Single substitutions in a minibinder against a nucleotidyltransferase

The target was a nucleotidyltransferase from Acidihalobacter prosperus, possibly one domain of the full protein, and the binder was a helical miniprotein of 93 residues.

Target sequence: MLEEGVHDFAMAKHKASQRLRVVGRRHLPSNREIEAAMQDHRRLFFDEEDRAALHELRERALQAMQLLEGFQPRLVGAALNGTAGLGSRAVLHVFAEAVEDVIFVLMDRRISYRESERVLREGRMARAYPALLLRLGDEEVEVVVFPSDGLRRAPPSPVDGRPMRRADMAELRRLMASGGVPA

Starting binder sequence: SEAERADRDHIFKAFMEFLEEIEERLENLAEEPVDSEEKREFKRRELEKAKRALEPLKVLAKLANLTDEQRKILEKIIDALLEMAEEQLEELD

Predicted starting complex, target first:
């Protein structure tokens, strides 16, 4: 598996190198030729199997959002941003007065779940939130429960400190209809 | 000429779009919990994939017909993303 990925990358690099061989003497590659080489690399980066895994994960996230529609569900993380693959877990934020309200809906709908906790950085401090790991088909969907006013303040991204991206069901449906790649 | 400027701006935008896609993947990988060996192996694979995408982009940015300013911007972003991937890989070890 890893060796196969290295082989494909080496082939793409070789193709790009051959297209650029003219550079060494009197002819520089055109920007059209550069873009073509770049698109070859982009195609390798967006592997078809990863796309299928991402789509399945997004379907499970949408299912969970429909179950929990009364709690203003939002998709975050890798499933939203297109980096999820095999073994990834979709993460939802929901907004409720108490985690028990969410649990009641899961019990009423006979959804298998387990309790957990999600620690998120908020400024220089970390805060723990109740989380529920829902079993939907062969996947688990993580549901992080925020107080009702948490919808107005997204926690900061751990990388750049800006508010975390959150998508509602309508945005997720648009993303899935477009093939899962941001425009 | 105006045509030459449009050509440089077009390729610069194409680079930026791909780099933004890679950046988003790296940011999301940083946020994902590693609570199993399977997820650790997945995260390592995805980080190595990002590195393999970034290295050729560095070469292509040097060869593309860009302004000096555009090239410096791309090279700084590529180096920052490479560092980001390496830091995450070190944390897995």
């Amino acid at each position: 598996m890893l060796e196969e990925g290295v082989h494909d990358f080496a082939m793409a690099k070789h193709k790009a190198s051959q297209r650029l061989r003219v550079v060494g003497r009197r002819h520089l590659p055109s920007n059209r030729e550069i873009e073509a080489a770049m698109q070859d690399h982009r195609r390798l980066f967006f592997d078809e199997e990863d796309r299928a895994a991402l789509h399945e994960l997004r379907e499970r996230a949408l299912q969970a959002m429909q179950l929990l529609e009364g709690f203003q569900p939002r998709l975050v993380g890798a499933a939203l941003n297109g980096t999820a693959g095999l073994g990834s877990r979709a993460v939802l934020h929901v907004f409720a007065e108490a985690v028990e309200d969410v649990i009641f809906v899961l019990m009423d709908r006979r959804i298998s779940y387990r309790e957990s906790e999600r620690v998120l950085r908020e400024g220089r401090m970390a805060r723990a939130y109740p989380a529920l790991l829902l079993r939907l088909g062969d996947e688990e969907v993580e549901v992080v429960v925020f107080p009702s006013d948490g919808l107005r303040r997204a926690p900061p991204s751990p990388v750049d400190g800006r508010p975390m991206r959150r998508a509602d069901m309508a945005e997720l449906r648009r993303l899935m209809a477009s093939g899962g790649v941001p425009a | 000429s105006e045509a030459e400027r449009a050509d440089r701006d077009h390729i610069f935008k194409a680079f930026m779009e791909f780099l933004e896609e890679i950046e988003e993947r790296l940011e999301n990988l940083a946020e994902e919990p590693v609570d199993s060996e399977e997820k650790r192996e997945f995260k390592r694979r995805e980080l190595e994939k990002a590195k393999r995408a970034l290295e050729p982009l560095k070469v292509l940015a040097k060869l593309a017909n860009l302004t000096d300013e555009q090239r410096k911007i791309l090279e700084k972003i590529i180096d920052a993303l490479l560092e980001m991937a390496e830091e995450q890989l070190e944390e897995l070890d």

The site centred on a helical stretch of the target bearing Asn31, Ile34, Glu35, Met38, His41, Arg42 and Phe45, and extended to Asp50 and the loop around Thr83. The binder met it mainly with its first two helices. All structures and binding effects here were computed, and only experiments could confirm them. Each round made one substitution in the binder and compared the result with the template, the best design up to that point.

Round 1 tested p.Ala50Tyr, which was predicted to be tolerated. Ala50, in the second helix, had only grazed the target's Phe45, and the much larger tyrosine found no lasting partner. The binder moved, and its Ile22 and Arg25 lost their packing against Phe45. The starting design remained the template.

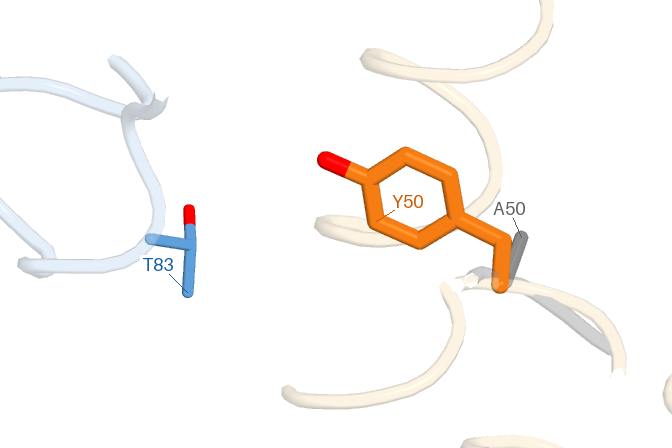
The p.Ala50Tyr substitution near target Thr83, with the old binder overlaid on the new pose, the old side chain in gray, the new one in orange and target residues in blue. Dashes in these pictures mark polar contacts in a single prediction; the text follows the consensus of the predictions, so the two can differ.

In round 2, p.Asn28Asp left the score essentially unchanged. Asn28, in the first helix, had brushed the target's Ala78, while the similarly sized but negative aspartate made no stable contact. The binder settled differently, taking its Arg25 off the target's Phe45, and the template stayed as it was.

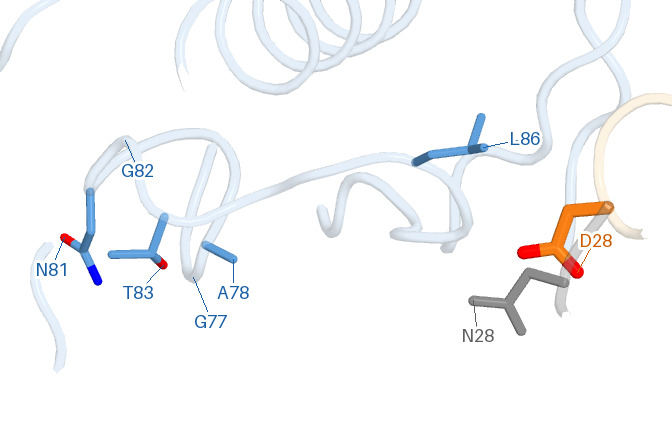
The p.Asn28Asp substitution beside target Ala78, Asn81, Thr83 and Leu86.

The substitution in round 3, p.Phe15Trp, was predicted to be damaging. Phe15, in the first helix, had rested against the target's Ile34 and Met38. With tryptophan the binder could not be placed reliably, so no new contacts could be read. The larger double ring may have been too bulky for this hydrophobic patch, and phenylalanine was retained.

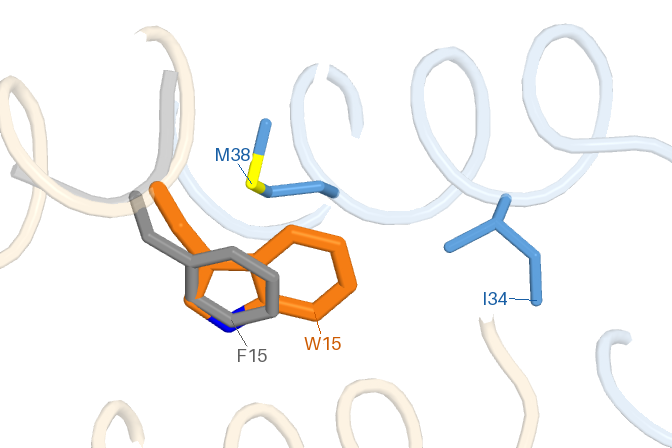
The p.Phe15Trp substitution with target Ile34 and Met38.

Round 4 introduced p.Glu27Asp, with a neutral predicted effect. Neither acid held a contact with the target from this first-helix position. The binder nevertheless shifted: its Phe18 and Ile22 moved from the target's Phe45 to Phe46, and its Arg52 took over from Arg25 against Phe45. These exchanges may have balanced out, and the substitution was not kept.

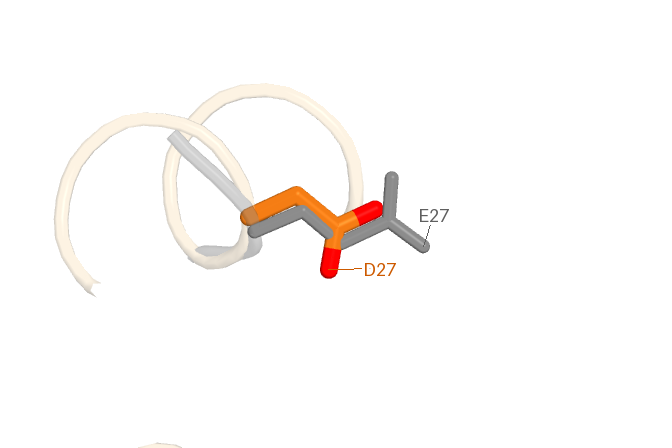
The p.Glu27Asp substitution, with the old binder overlaid on the new pose and no target residue near enough to draw.

In round 5, p.Phe42His was neither superior nor inferior by the score. Phe42, in the second helix, had lain against Gly85 in the target's loop. The smaller, more polar histidine lost that contact, while the binder's Arg25 reached the target's Phe46 in an altered pose. The original ring apparently contributed little, and the template was unchanged.

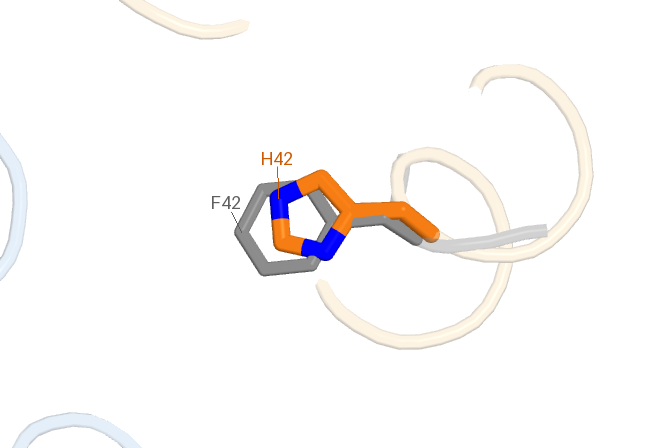
The p.Phe42His substitution, with the old binder overlaid on the new pose and no target residue within drawing range.

Round 6 tried p.Ala14Ser, which was predicted to be tolerated. Ala14, in the first helix, had touched the target's Met38. Serine instead lay against the target's Glu35 and formed a hydrogen bond with it. Trading a small nonpolar contact for a polar one seemed an even exchange, and alanine stayed.

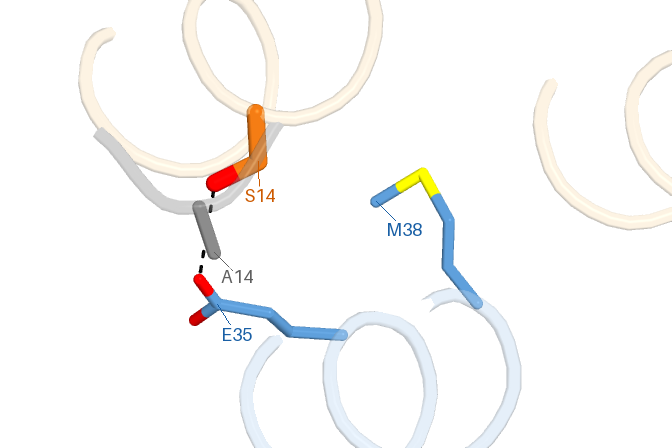
The p.Ala14Ser substitution between target Glu35 and Met38.

In round 7, p.Phe42Ile was predicted to be advantageous. Whereas phenylalanine had met the target's Gly85, isoleucine packed against its Leu86. The binder repositioned, and its Arg45 gained a salt bridge with the target's Glu49. A branched aliphatic side chain suits a leucine partner, and histidine had found no such contact, although the new salt bridge may have shared in the gain. This design became the template.

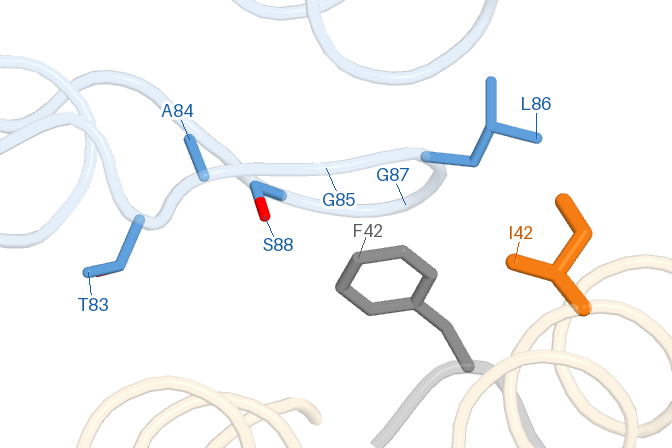
The p.Phe42Ile substitution beside the target loop from Thr83 to Ser88, including Gly85 and Leu86.

Round 8 brought p.Glu46Gln, which was superior by the score. Glu46, in the second helix, had held its negative charge close to that of the target's Asp50. Glutamine hydrogen-bonded to Asp50 and to the backbone of the target's Leu86. Its amide has about the same reach as glutamate but is uncharged and can donate hydrogen bonds, so it probably turned a repulsion into an attraction. It joined Ile42 in the template.

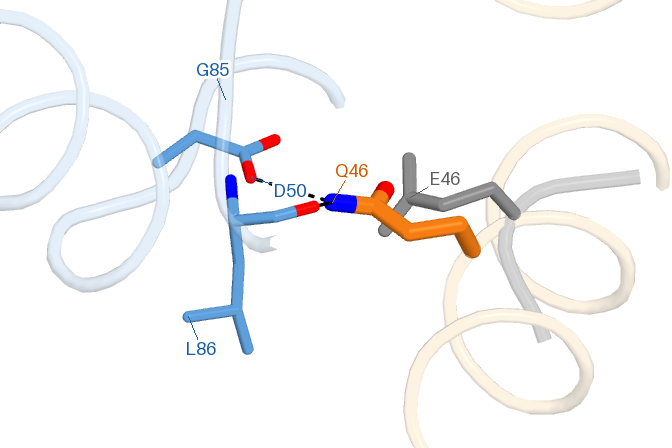
The p.Glu46Gln substitution with target Asp50, Gly85 and Leu86.

In round 9, p.Ile22Glu was inferior by the score. Ile22, in the first helix, had packed against the target's Phe45, but glutamate kept no contact. As the binder moved, its Ala14, Phe18 and Glu21 lost their packing with the target's Met38, Phe45 and Phe46, respectively. Its Glu21, Arg25 and Asn28 gained hydrogen bonds to the target's Thr83, Leu86 backbone and Arg89, which evidently did not compensate. Since Ile22 had left Phe45 in earlier rounds without penalty, the likelier problem was a charge unsettling the wider hydrophobic patch. Isoleucine was kept.

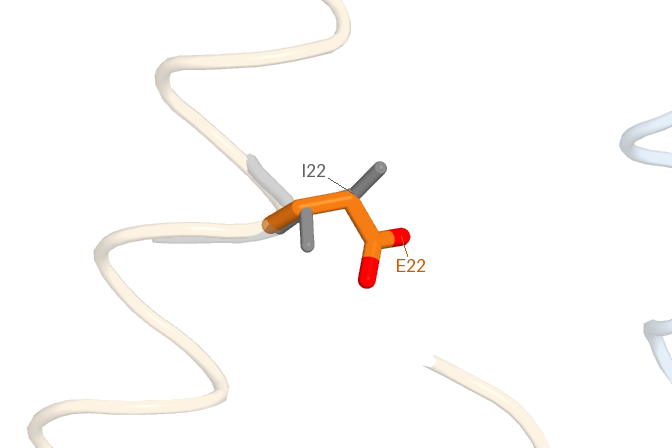
The p.Ile22Glu substitution, with the old binder overlaid on the new pose and no target residue close enough to show.

For p.Lys62Ala, in round 10, no appreciable effect was predicted. Neither lysine nor alanine at this second-helix position engaged the target consistently, so removing the long, positive side chain had little to disturb. The template was unchanged.

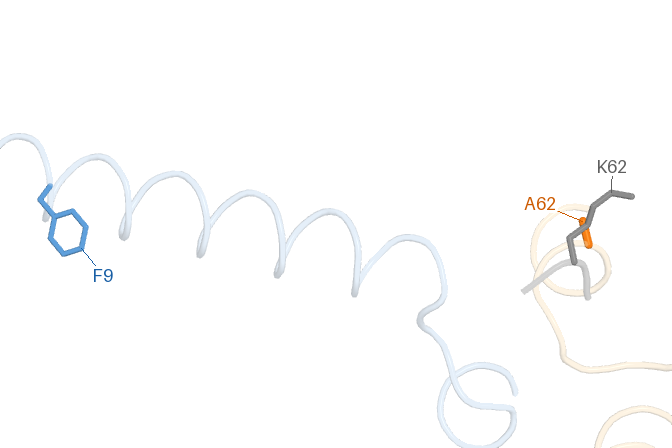
The p.Lys62Ala substitution near target Phe9.

Round 11 tested p.Lys49His, which was predicted to be severely damaging. Lys49, in the second helix, had packed against the target's Phe45, hydrogen-bonded to its backbone and formed salt bridges with the target's Asp47 and Asp50. Histidine preserved the Phe45 interactions and added a hydrogen bond to the target's Leu44 backbone, and the binder's Glu32 came against the target's Ser88. The salt bridges, however, were gone. Histidine is shorter and mostly uncharged at neutral pH, which suggested that this acidic spot needed a positive charge with reach. Lysine stayed.

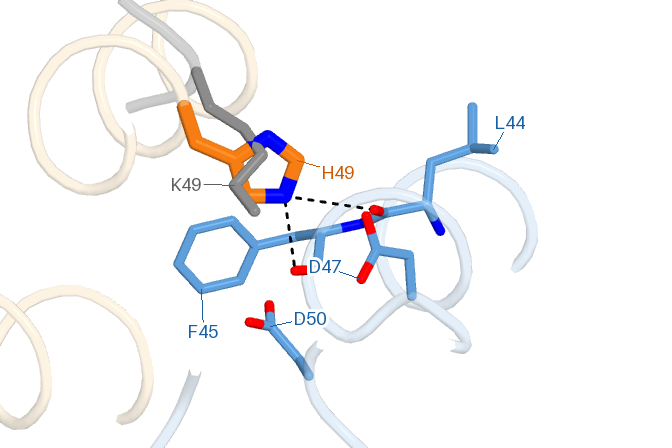
The p.Lys49His substitution with target Leu44, Phe45, Asp47 and Asp50.

Round 12 returned to p.Asn28Asp, and this time it was predicted to be advantageous. Asparagine had still only skimmed the target's Ala78, but aspartate now packed against it and hydrogen-bonded to the target's Ser88, whose hydroxyl is a natural partner for a carboxylate. The binder's Glu24 also gained contact with the target's Val159. The template differed from that of round 2 by Ile42 and Gln46, which may have brought the target's loop within reach. A neutral substitution can thus be worth retesting once its surroundings change. Asp28 was carried forward.

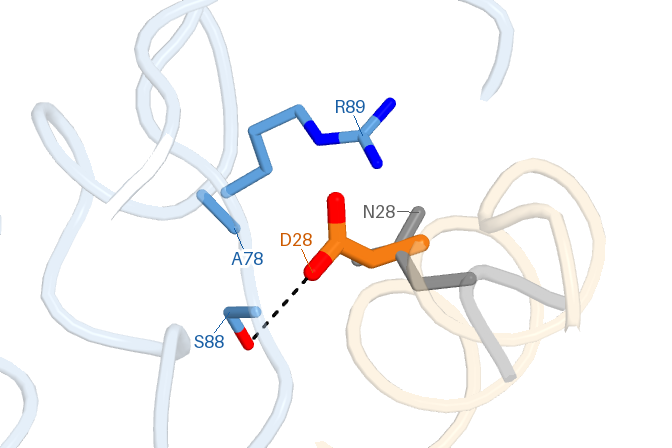
The p.Asn28Asp substitution with target Ala78, Ser88 and Arg89.

In round 13, p.Ile73Thr was predicted to be tolerated. The position lay in the third helix, where neither isoleucine nor the smaller, more polar threonine had a stable contact with the target. The template was left alone.

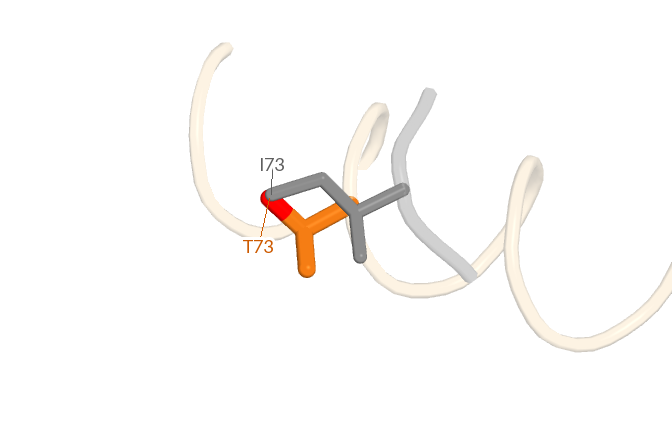
The p.Ile73Thr substitution, with no target residue near enough to be drawn.

The substitution in round 14, p.Arg25Ala, was far inferior by the score. Arg25, in the first helix, had lain against the target's Phe45, formed a salt bridge with its Asp50 and hydrogen-bonded to its Thr83 backbone. Alanine only grazed Thr83. The binder shifted, and although its Ile42 reached the target's Gly87, its Glu24 lost contact with the target's Ala78, Thr83 and Val159. Earlier losses of arginine's Phe45 packing had been harmless, so its polar bonds and its apparent support of Glu24 probably mattered more. Arginine was retained.

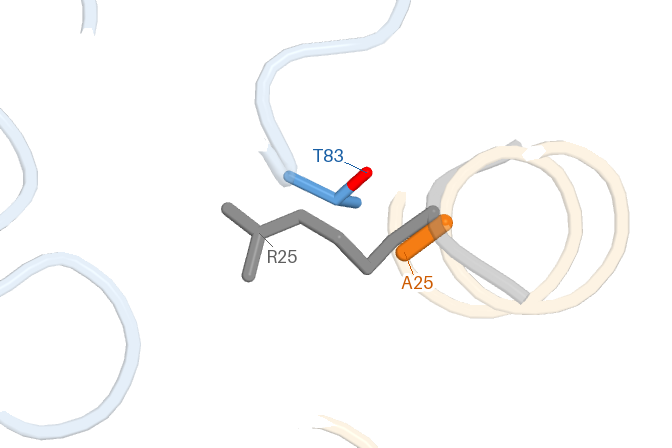
The p.Arg25Ala substitution near target Thr83, with the old binder overlaid on the new pose.

Round 15 tried p.Ala53Val, and the score hardly moved. Ala53, in the second helix, had touched the target's Phe45, and the larger valine reached its His41 as well. The binder's Arg25 exchanged its bond to the Thr83 backbone for contacts with the target's Gly85, Leu86 and Ser88, while its Glu24 lost the target's Ala78 and Asn81. Gains and losses may have cancelled, and alanine remained.

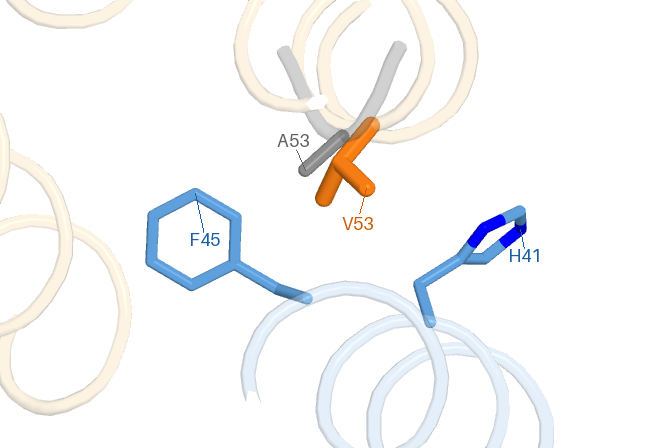
The p.Ala53Val substitution with target His41 and Phe45.

In round 16, p.Glu23Met was predicted to make no real difference. Glu23, in the first helix, had made only glancing contact with the target's Val159, whereas methionine packed against it. The pairing was chemically reasonable, and the contacts did not explain why it brought no gain. It was not adopted.

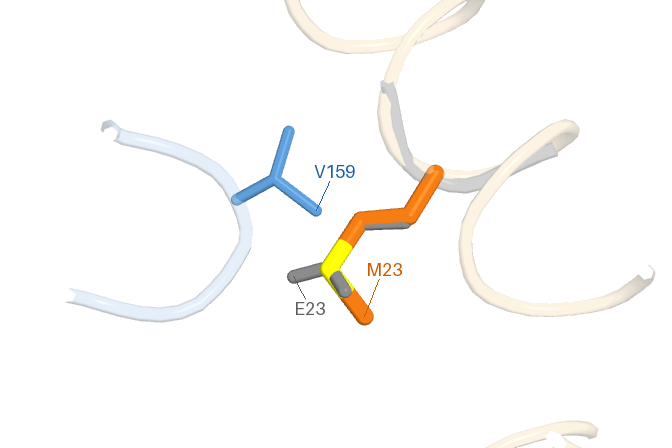
The p.Glu23Met substitution beside target Val159.

Round 17 tested p.Ala14Val, which was predicted to be tolerated. In this template Ala14 touched the target's Glu35 and Met38, and valine met the same residues. As with serine earlier, a modest increase in size brought no clear benefit, and the template was kept.

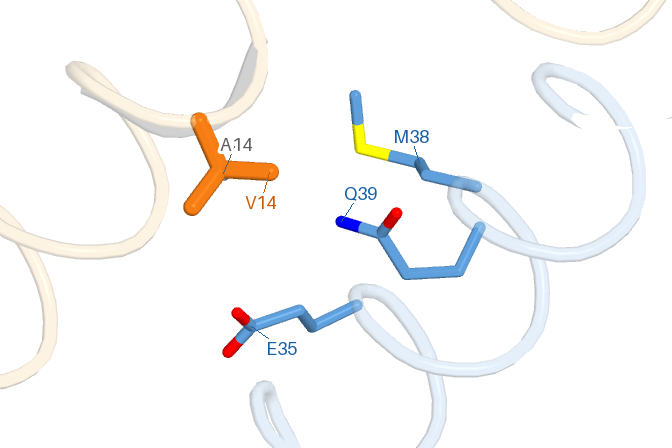
The p.Ala14Val substitution with target Glu35, Met38 and Gln39.

The best design overall was the template from round 12, carrying p.Asn28Asp + p.Phe42Ile + p.Glu46Gln. It was far superior to the starting design by the score, and its interface was predicted with confidence.

Final binder sequence: SEAERADRDHIFKAFMEFLEEIEERLEDLAEEPVDSEEKREIKRRQLEKAKRALEPLKVLAKLANLTDEQRKILEKIIDALLEMAEEQLEELD

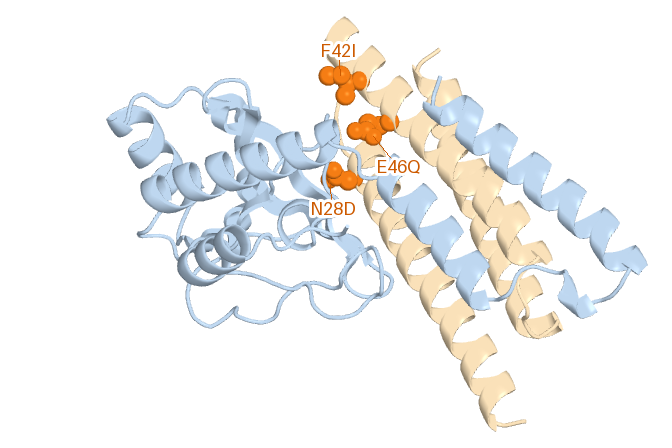
The whole final complex, with the target in pale blue, the binder in pale orange and the side chains that differ from the start as orange spheres.

The predictions favored a binder that covered the target's Ile34, Met38 and Phe45 with hydrophobic side chains, here Ile11, Phe15, Phe18, Ile22, Leu57 and Leu60. Of these, only Phe15 and Ile22 were varied, and the results argued against a larger ring at 15 and an acid at 22. Small residues sufficed at binder positions 14 and 53.

Around the target's Asp47 and Asp50, the predictions favored long, positive side chains, the binder's Arg25 and Lys49, whose replacement caused the largest losses, along with a neutral amide instead of an acid at 46. Along the target's loop through Leu86 and Ser88, they favored a branched hydrophobic residue at binder position 42 and, with Ile42 and Gln46 in place, aspartate at 28. The substitutions tried at 23, 27, 50, 62 and 73 offered no predicted gain. The modelled changes to avoid were crowding the hydrophobic patch or adding charge to it, facing Asp50 with another acid, and giving up the salt bridges to the target's aspartates.